# Minibinder design against a HicA family toxin

The target was an addiction module toxin of the HicA family from a Nitrososphaeria archaeon.

Target sequence: MSRLPNLSARDVAKRLHKLCFKKERQKGSRLTLGRSTGEKVTLPVHCDRELSRGVMKQVINLLEDRFNYTRPEAIEFLRTGRPLKIDCPLTY

Starting binder sequence: QFKYSNLSDKEIALFYQIANPLLDLAEDMEEKNGEYKEIYREIADEIESAIEEFDRKIQEEEEQQ

Modelled complex:
């Protein structure tokens, strides 16, 4: 379980939707997802090409810092789509 | 002096957290400011190139370990 998962921007966006991220902006090949509490991440969308390791590390760091996941929990969430902590605001 | 292979995961994440909003701002300024449109487009292109180079270097360094 030590390797980063091989996910596309679409895969990660689908996972983050379960944590109440939604599309805020798409310009060219850049997709920005945001949450009403201020979290944002920008993903390069190149068809179904897998995201770079740098971009995946950004996503993992977001889960660790803002959702208090450990690194294994963040990786498992990205692999399965099952959030450990559901904390969606009721209003935007 | 900047060495990609020595960056922690938090430092890598910080780069994207700074660079992507700056790119968004430059593109917003380009759309809003017709007189300065070309300058803001140039700024946006430089930021985008920096992000792409950062991606490439991080990927290459991890594949070479």
């Amino acid at each position: 379980m030590s390797r980063l998962p091989n996910l596309s921007a679409r895969d990660v966006a689908k996972r983050l939707h379960k944590l109440c991220f939604k599309k805020e902006r798409q310009k060219g090949s850049r997709l920005t997802l945001g949450r009403s509490t201020g979290e944002k991440v920008t993903l390069p969308v190149h068809c179904d090409r897998e995201l770079s390791r740098g971009v995946m590390k950004q996503v993992i760091n977001l889960l660790e810092d803002r959702f208090n996941y450990t690194r294994p929990e963040a990786i498992e969430f990205l692999r399965t789509g099952r959030p450990l902590k559901i904390d969606c605001p009721l209003t935007y | 002096q900047f060495k990609y292979s020595n960056l922690s995961d938090k430092e890598i994440a910080l780069f994207y957290q700074i660079a992507n909003p700056l790119l968004d701002l430059a593109e917003d300024m380009e759309e809003k400011n017709g007189e300065y449109k070309e300058i803001y487009r140039e700024i946006a292109d430089e930021i985008e190139s920096a992000i792409e180079e950062f991606d490439r270097k991080i990927q290459e360094e991890e594949e070479q370990q």

All structures and effects on binding described here were computed, and none was tested experimentally.

## The first helix and the end of the second

The first variant changed binder glutamate 31 to tyrosine, and its predicted binding was, in a word, worse. Glu31, on the first helix, had formed a salt bridge with the target's Lys27. A neutral aromatic ring could not supply that charge pairing, which may explain why the variant could not be placed reliably on the target. The starting design remained the incumbent.

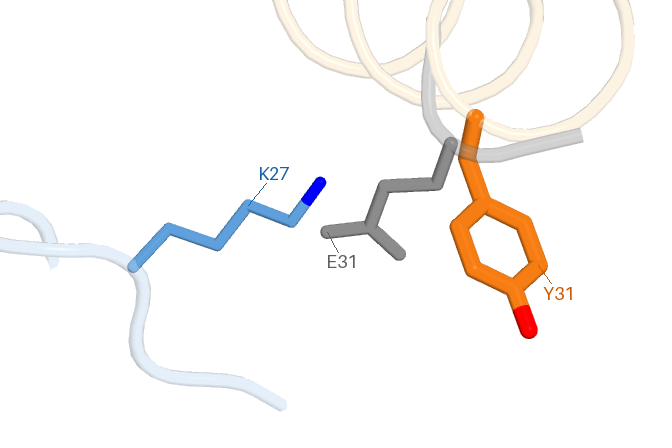
Binder glutamate 31 to tyrosine beside target Lys27, with the old side chain in gray, the new one in orange and target residues in blue. These views use one predicted model apiece and draw its polar contacts as dashes; a bond that most other predictions lack is treated as absent in the text.

Following tyrosine 16 to threonine, glutamate 27 to glutamine and glutamate 62 to aspartate, the complex showed severely impaired predicted binding. Binder Tyr16 had rested against target Gly54, Val55 and Gln58. Glu27 had paired with target Arg25 and Arg30, and Glu62, on the second helix, with Arg53 and Lys57. No dependable binding arrangement emerged, and no single substitution could be blamed.

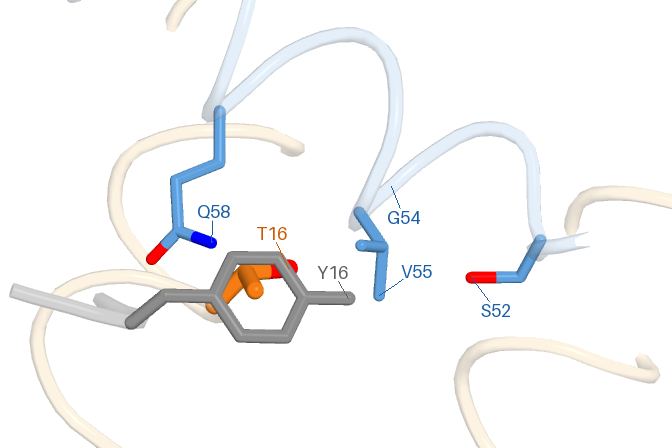
Binder tyrosine 16 to threonine, with target Ser52, Gly54, Val55 and Gln58.

Tyrosine 16 to tryptophan, made alone, produced weaker predicted binding. Although the side chain stayed aromatic, the binder's position became uncertain. The larger indole may have fitted poorly against the target helix at Gly54, Val55 and Gln58, so aromatic character alone did not seem sufficient. Tyr16 was kept.

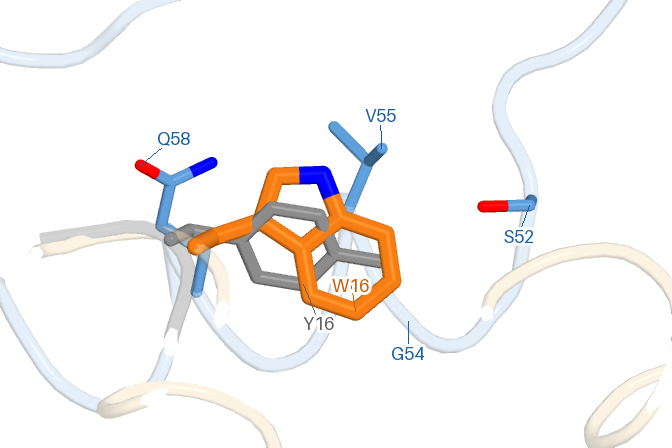
Binder tyrosine 16 to tryptophan, with target Ser52, Gly54, Val55 and Gln58.

With lysine 10 to threonine, the modeled complex seemed about as tightly bound as the incumbent. Binder Lys10 had made a salt bridge with target Asp65, whereas threonine only grazed Asn61. That bridge apparently contributed little, but removing it brought no gain, and lysine stayed.

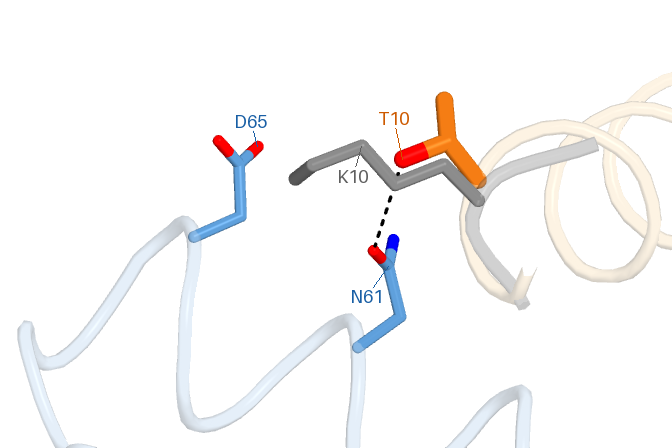
Binder lysine 10 to threonine, with target Asn61 and Asp65.

With glutamate 27 to alanine, glutamine 59 to isoleucine and glutamate 62 to serine, the binder was predicted to hold the target far less tightly. The substitutions removed acidic partners for target Arg25, Arg30, Arg53 and Lys57, along with the side chain that had hydrogen-bonded to the Arg53 backbone. The model found no convincing placement. Lost charge pairing was a plausible cause, though the individual effects could not be separated.

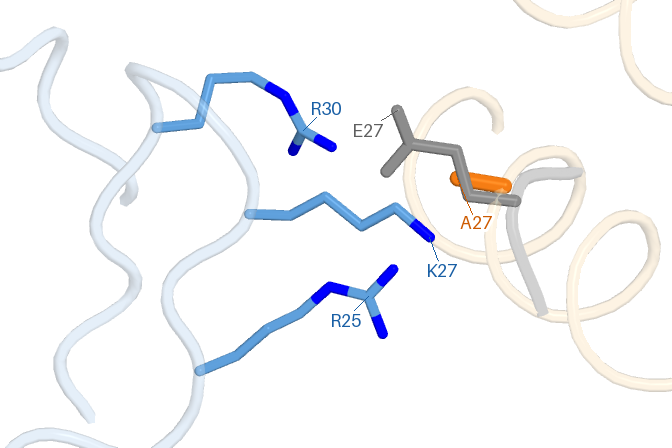
Binder glutamate 27 to alanine, with the variant laid onto the earlier design's pose beside target Arg25, Lys27 and Arg30.

## Acidic side chains and the connecting loop

The one-word prediction for glutamine 59 to aspartate was better. Binder Asp59 preserved the hydrogen bond to the target's Arg53 backbone and also packed against Ser52. A short carboxylate probably suited this spot at the start of a target helix, where backbone amides tend to be exposed and an arginine lay close by. This variant became the incumbent.

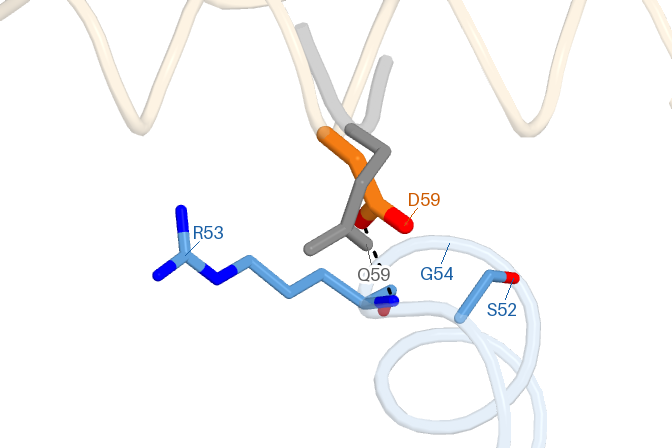
Binder glutamine 59 to aspartate, with target Ser52, Arg53 and Gly54.

After asparagine 33 to aspartate, computed binding was essentially unchanged. This position lay in the binder's loop, and neither side chain made lasting contact with the target. Negative charge added away from the interface seemed to offer nothing, and Asn33 was retained.

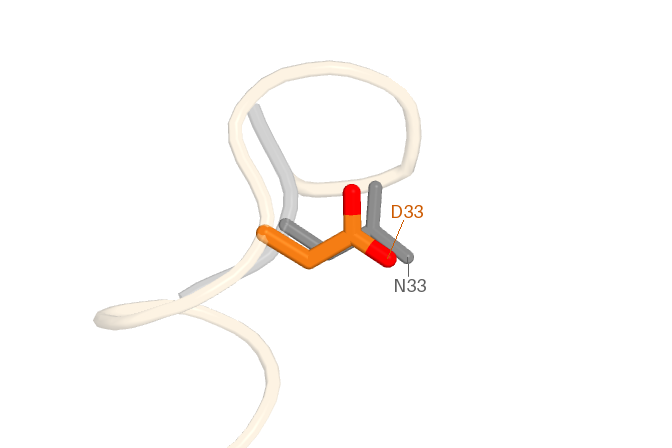
Binder asparagine 33 to aspartate, with no target residue near enough to be drawn.

Glutamate 27 to aspartate gave weaker predicted binding. Like the incumbent's glutamate, the aspartate lay against target Lys27 and formed a salt bridge with Arg30. Elsewhere, binder Asp9 even gained a bridge to target Lys57 and lost its proximity to the like-charged Glu64. These contacts did not explain the decline, and the longer acid was kept.

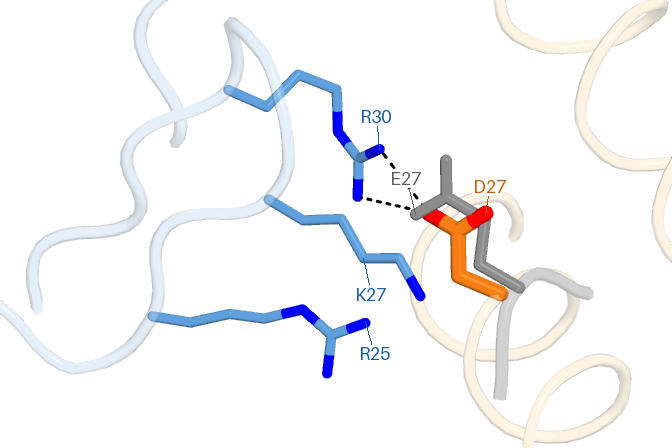
Binder glutamate 27 to aspartate, with target Arg25, Lys27 and Arg30.

With glutamate 62 to aspartate, now made alone, the modeled complex seemed more loosely bound. The shorter acid still touched target Arg53 and paired with Lys57, but its salt bridge to Arg53 was gone. Binder Tyr16 also lost a hydrogen bond to the Val55 backbone, while binder Asp55 gained one to Ser52. Glutamate's extra methylene probably helped it reach across the basic pair, and the incumbent stood.

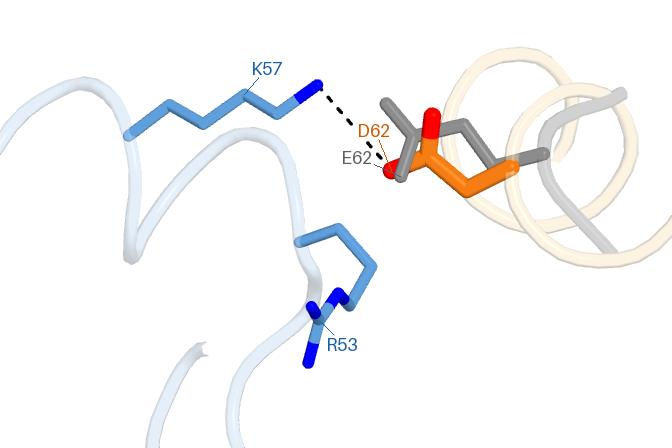
Binder glutamate 62 to aspartate, with target Arg53 and Lys57.

## The face of the first helix

With alanine 13 to valine, tyrosine 16 to lysine and aspartate 24 to glutamate, the binder was expected to bind much less tightly. Its Ala13 had sat against target Gln58 and Asn61, Tyr16 against Gly54, Val55 and Gln58, and Asp24 had paired with Arg25 and Arg30. The variant had no well-defined position on the target. Every replacement of Tyr16 had shared that result, although here the accompanying substitutions could also have been responsible.

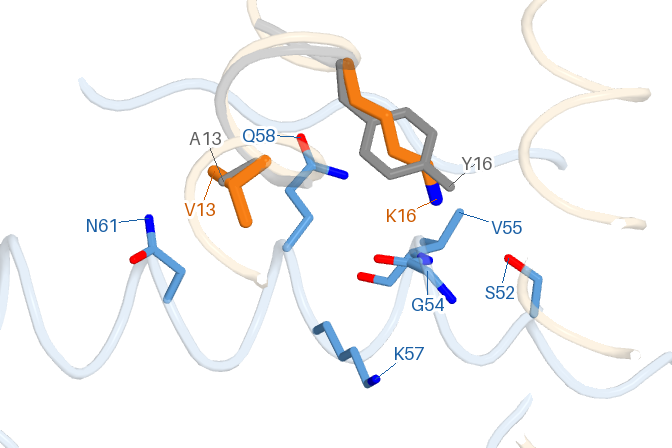
Binder tyrosine 16 to lysine and alanine 13 to valine, with the variant laid onto the earlier design's pose near target Gly54, Val55, Gln58 and Asn61.

Alanine 13 to serine, leucine 14 to asparagine and leucine 23 to valine were together predicted to be better. Binder Ser13 kept alanine's packing against target Gln58 and Asn61 and added a hydrogen bond to Asn61. Val23 touched target Arg30 as leucine had, and position 14 had no persistent target contact before or after. Binder Gln17 gained hydrogen bonds to target Gln58 and the Lys40 backbone, and binder Glu48 came to rest against Arg30.

The added polar contacts may have driven the improvement, but no substitution was tested separately. All three passed into the new incumbent.

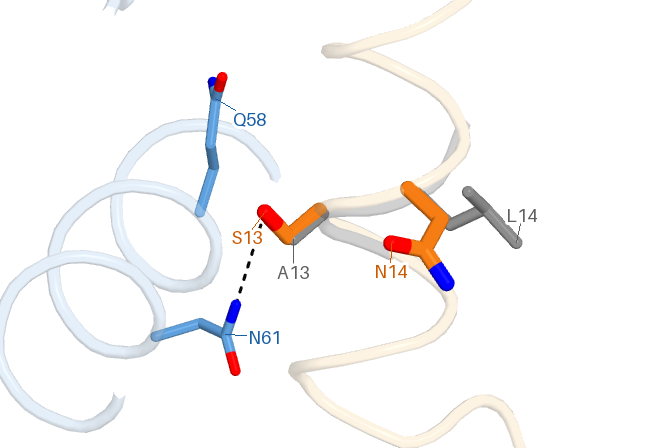
Binder alanine 13 to serine and leucine 14 to asparagine, with target Gln58 and Asn61.

## Around target Arg30 and the target helix

Following glutamate 48 to tryptophan, on the binder's second helix, predicted binding was greatly impaired. Both side chains packed against target Arg30, so the contacts alone did not account for the drop. A bulky ring might have been hard to accommodate beside an arginine that also engaged the binder's first helix. Glu48 stayed.

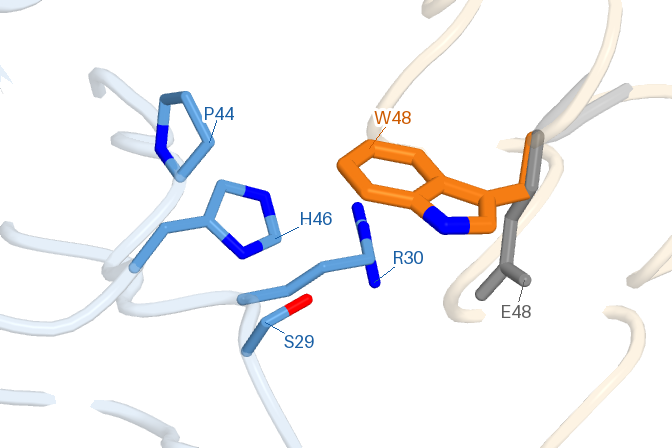
Binder glutamate 48 to tryptophan, with target Ser29, Arg30, Pro44 and His46.

Aspartate 59 to histidine produced weaker computed binding. Histidine merely brushed target Arg53, giving up the backbone hydrogen bond and the packing against Ser52. Glutamine and aspartate had each made that bond, suggesting that the ring could not take up a suitable geometry. Asp59 was retained.

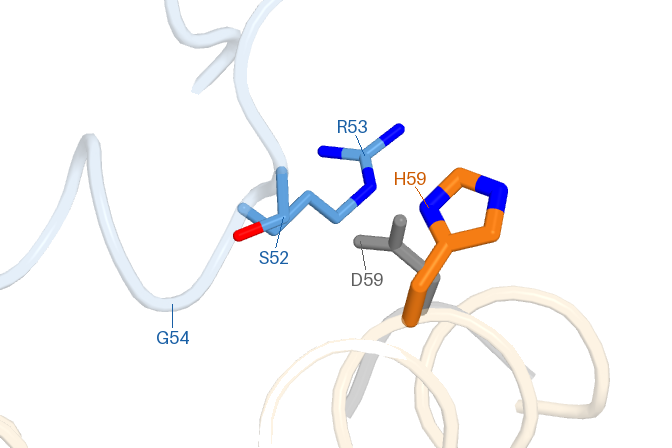
Binder aspartate 59 to histidine, with target Ser52, Arg53 and Gly54.

With aspartate 9 to phenylalanine, the modeled complex seemed more tightly bound. Binder Asp9 had touched target Lys57 and formed a salt bridge with Arg71, but it also sat near the negatively charged Glu64. Phenylalanine packed against target Leu4, Lys57, Ile60 and Arg71. Covering this partly hydrophobic patch and relieving the repulsion probably outweighed the lost bridge. The variant became the incumbent.

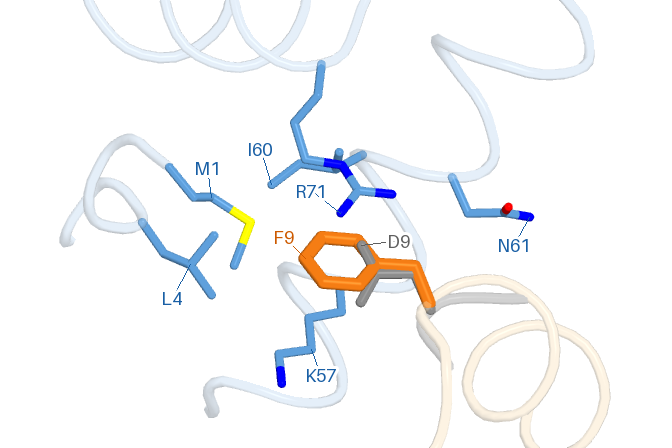
Binder aspartate 9 to phenylalanine, with target Leu4, Lys57, Ile60 and Arg71 among the residues drawn.

With asparagine 20 to arginine, the binder was predicted to bind far less tightly. Its Asn20 had hydrogen-bonded to target Arg30 and packed against Thr42. Arginine instead bonded to the Thr42 backbone and lay against Thr42 and Pro44. Binder Asp24 and Glu27 lost their salt bridges to Arg25, and Gln17 lost its bond to Gln58. New bridges from binder Asp28 to target Lys27 and from Glu48 to Arg30 evidently did not compensate. A long, positive side chain seemed to disturb the polar network on this basic surface, and Asn20 remained.

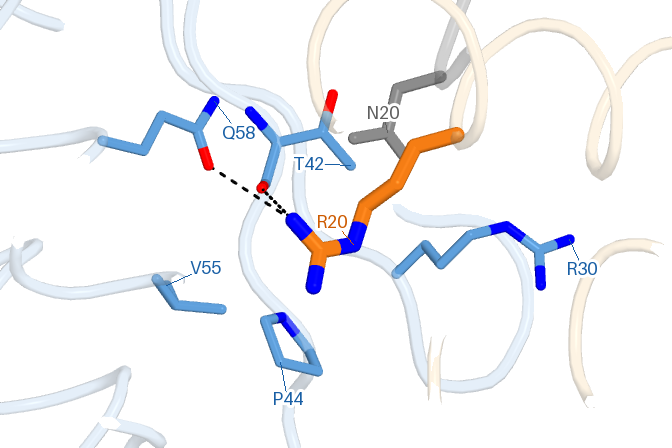
Binder asparagine 20 to arginine, with target Arg30, Thr42, Pro44, Val55 and Gln58.

In a word, the predicted effect of glutamate 48 to glutamine was neutral. Glutamine hydrogen-bonded to target Arg30, where glutamate had simply packed. Charge therefore seemed dispensable here, pointing to size or shape as tryptophan's problem. The incumbent was unchanged.

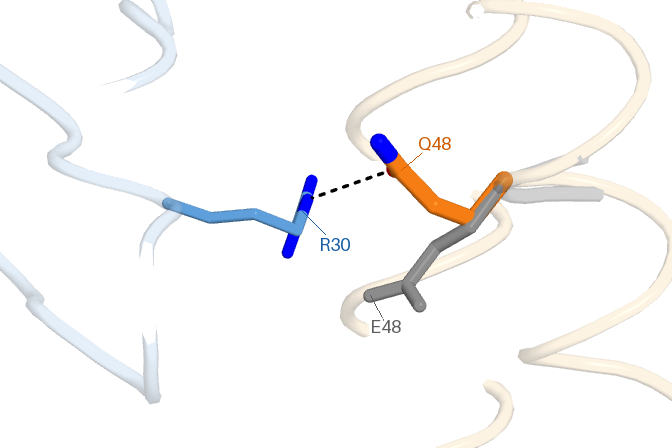
Binder glutamate 48 to glutamine, with target Arg30.

## What the predictions favored

The best design carried aspartate 9 to phenylalanine, alanine 13 to serine, leucine 14 to asparagine, leucine 23 to valine and glutamine 59 to aspartate. Its predicted binding was far better than that of the starting design, and its interface was modeled with confidence.

Final binder sequence: QFKYSNLSFKEISNFYQIANPLVDLAEDMEEKNGEYKEIYREIADEIESAIEEFDRKIDEEEEQQ

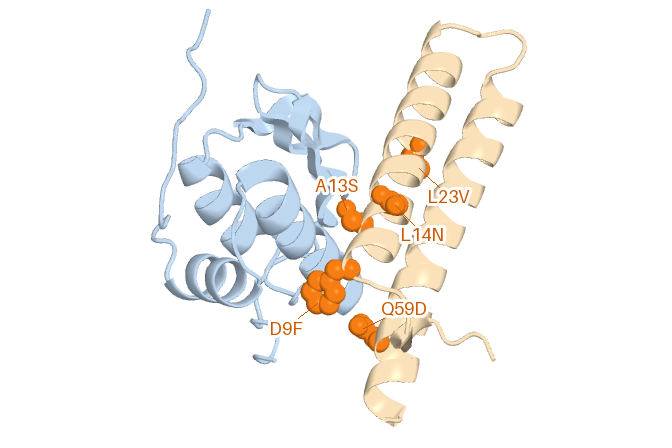
The whole final complex, with the target in pale blue, the binder in pale orange and side chains that differ from the start as orange spheres.

The predictions favored a binder with aromatic side chains at specific sites: Phe9 over target Leu4 and Ile60, and Tyr16 against Gly54, Val55 and Gln58. Binder Asn20 suited target Arg30 and Thr42, while Ser13 and Gln17 supplied further hydrogen bonds, although their separate value was not established.

Acidic side chains faced the target's basic regions. Binder Asp24, Glu27, Asp28 and Glu31 met the cluster of Arg25, Lys27 and Arg30, while Asp59 and Glu62 met the region from Ser52 to Lys57. Length mattered, with glutamate preferred at binder positions 27 and 62 and aspartate at 59. Positions 10 and 33 tolerated the substitutions tried, and position 48 accepted glutamate or glutamine.

The changes to avoid, according to the models, were replacing Tyr16, shortening Glu27 or Glu62, and introducing arginine at 20, tyrosine at 31, tryptophan at 48 or histidine at 59.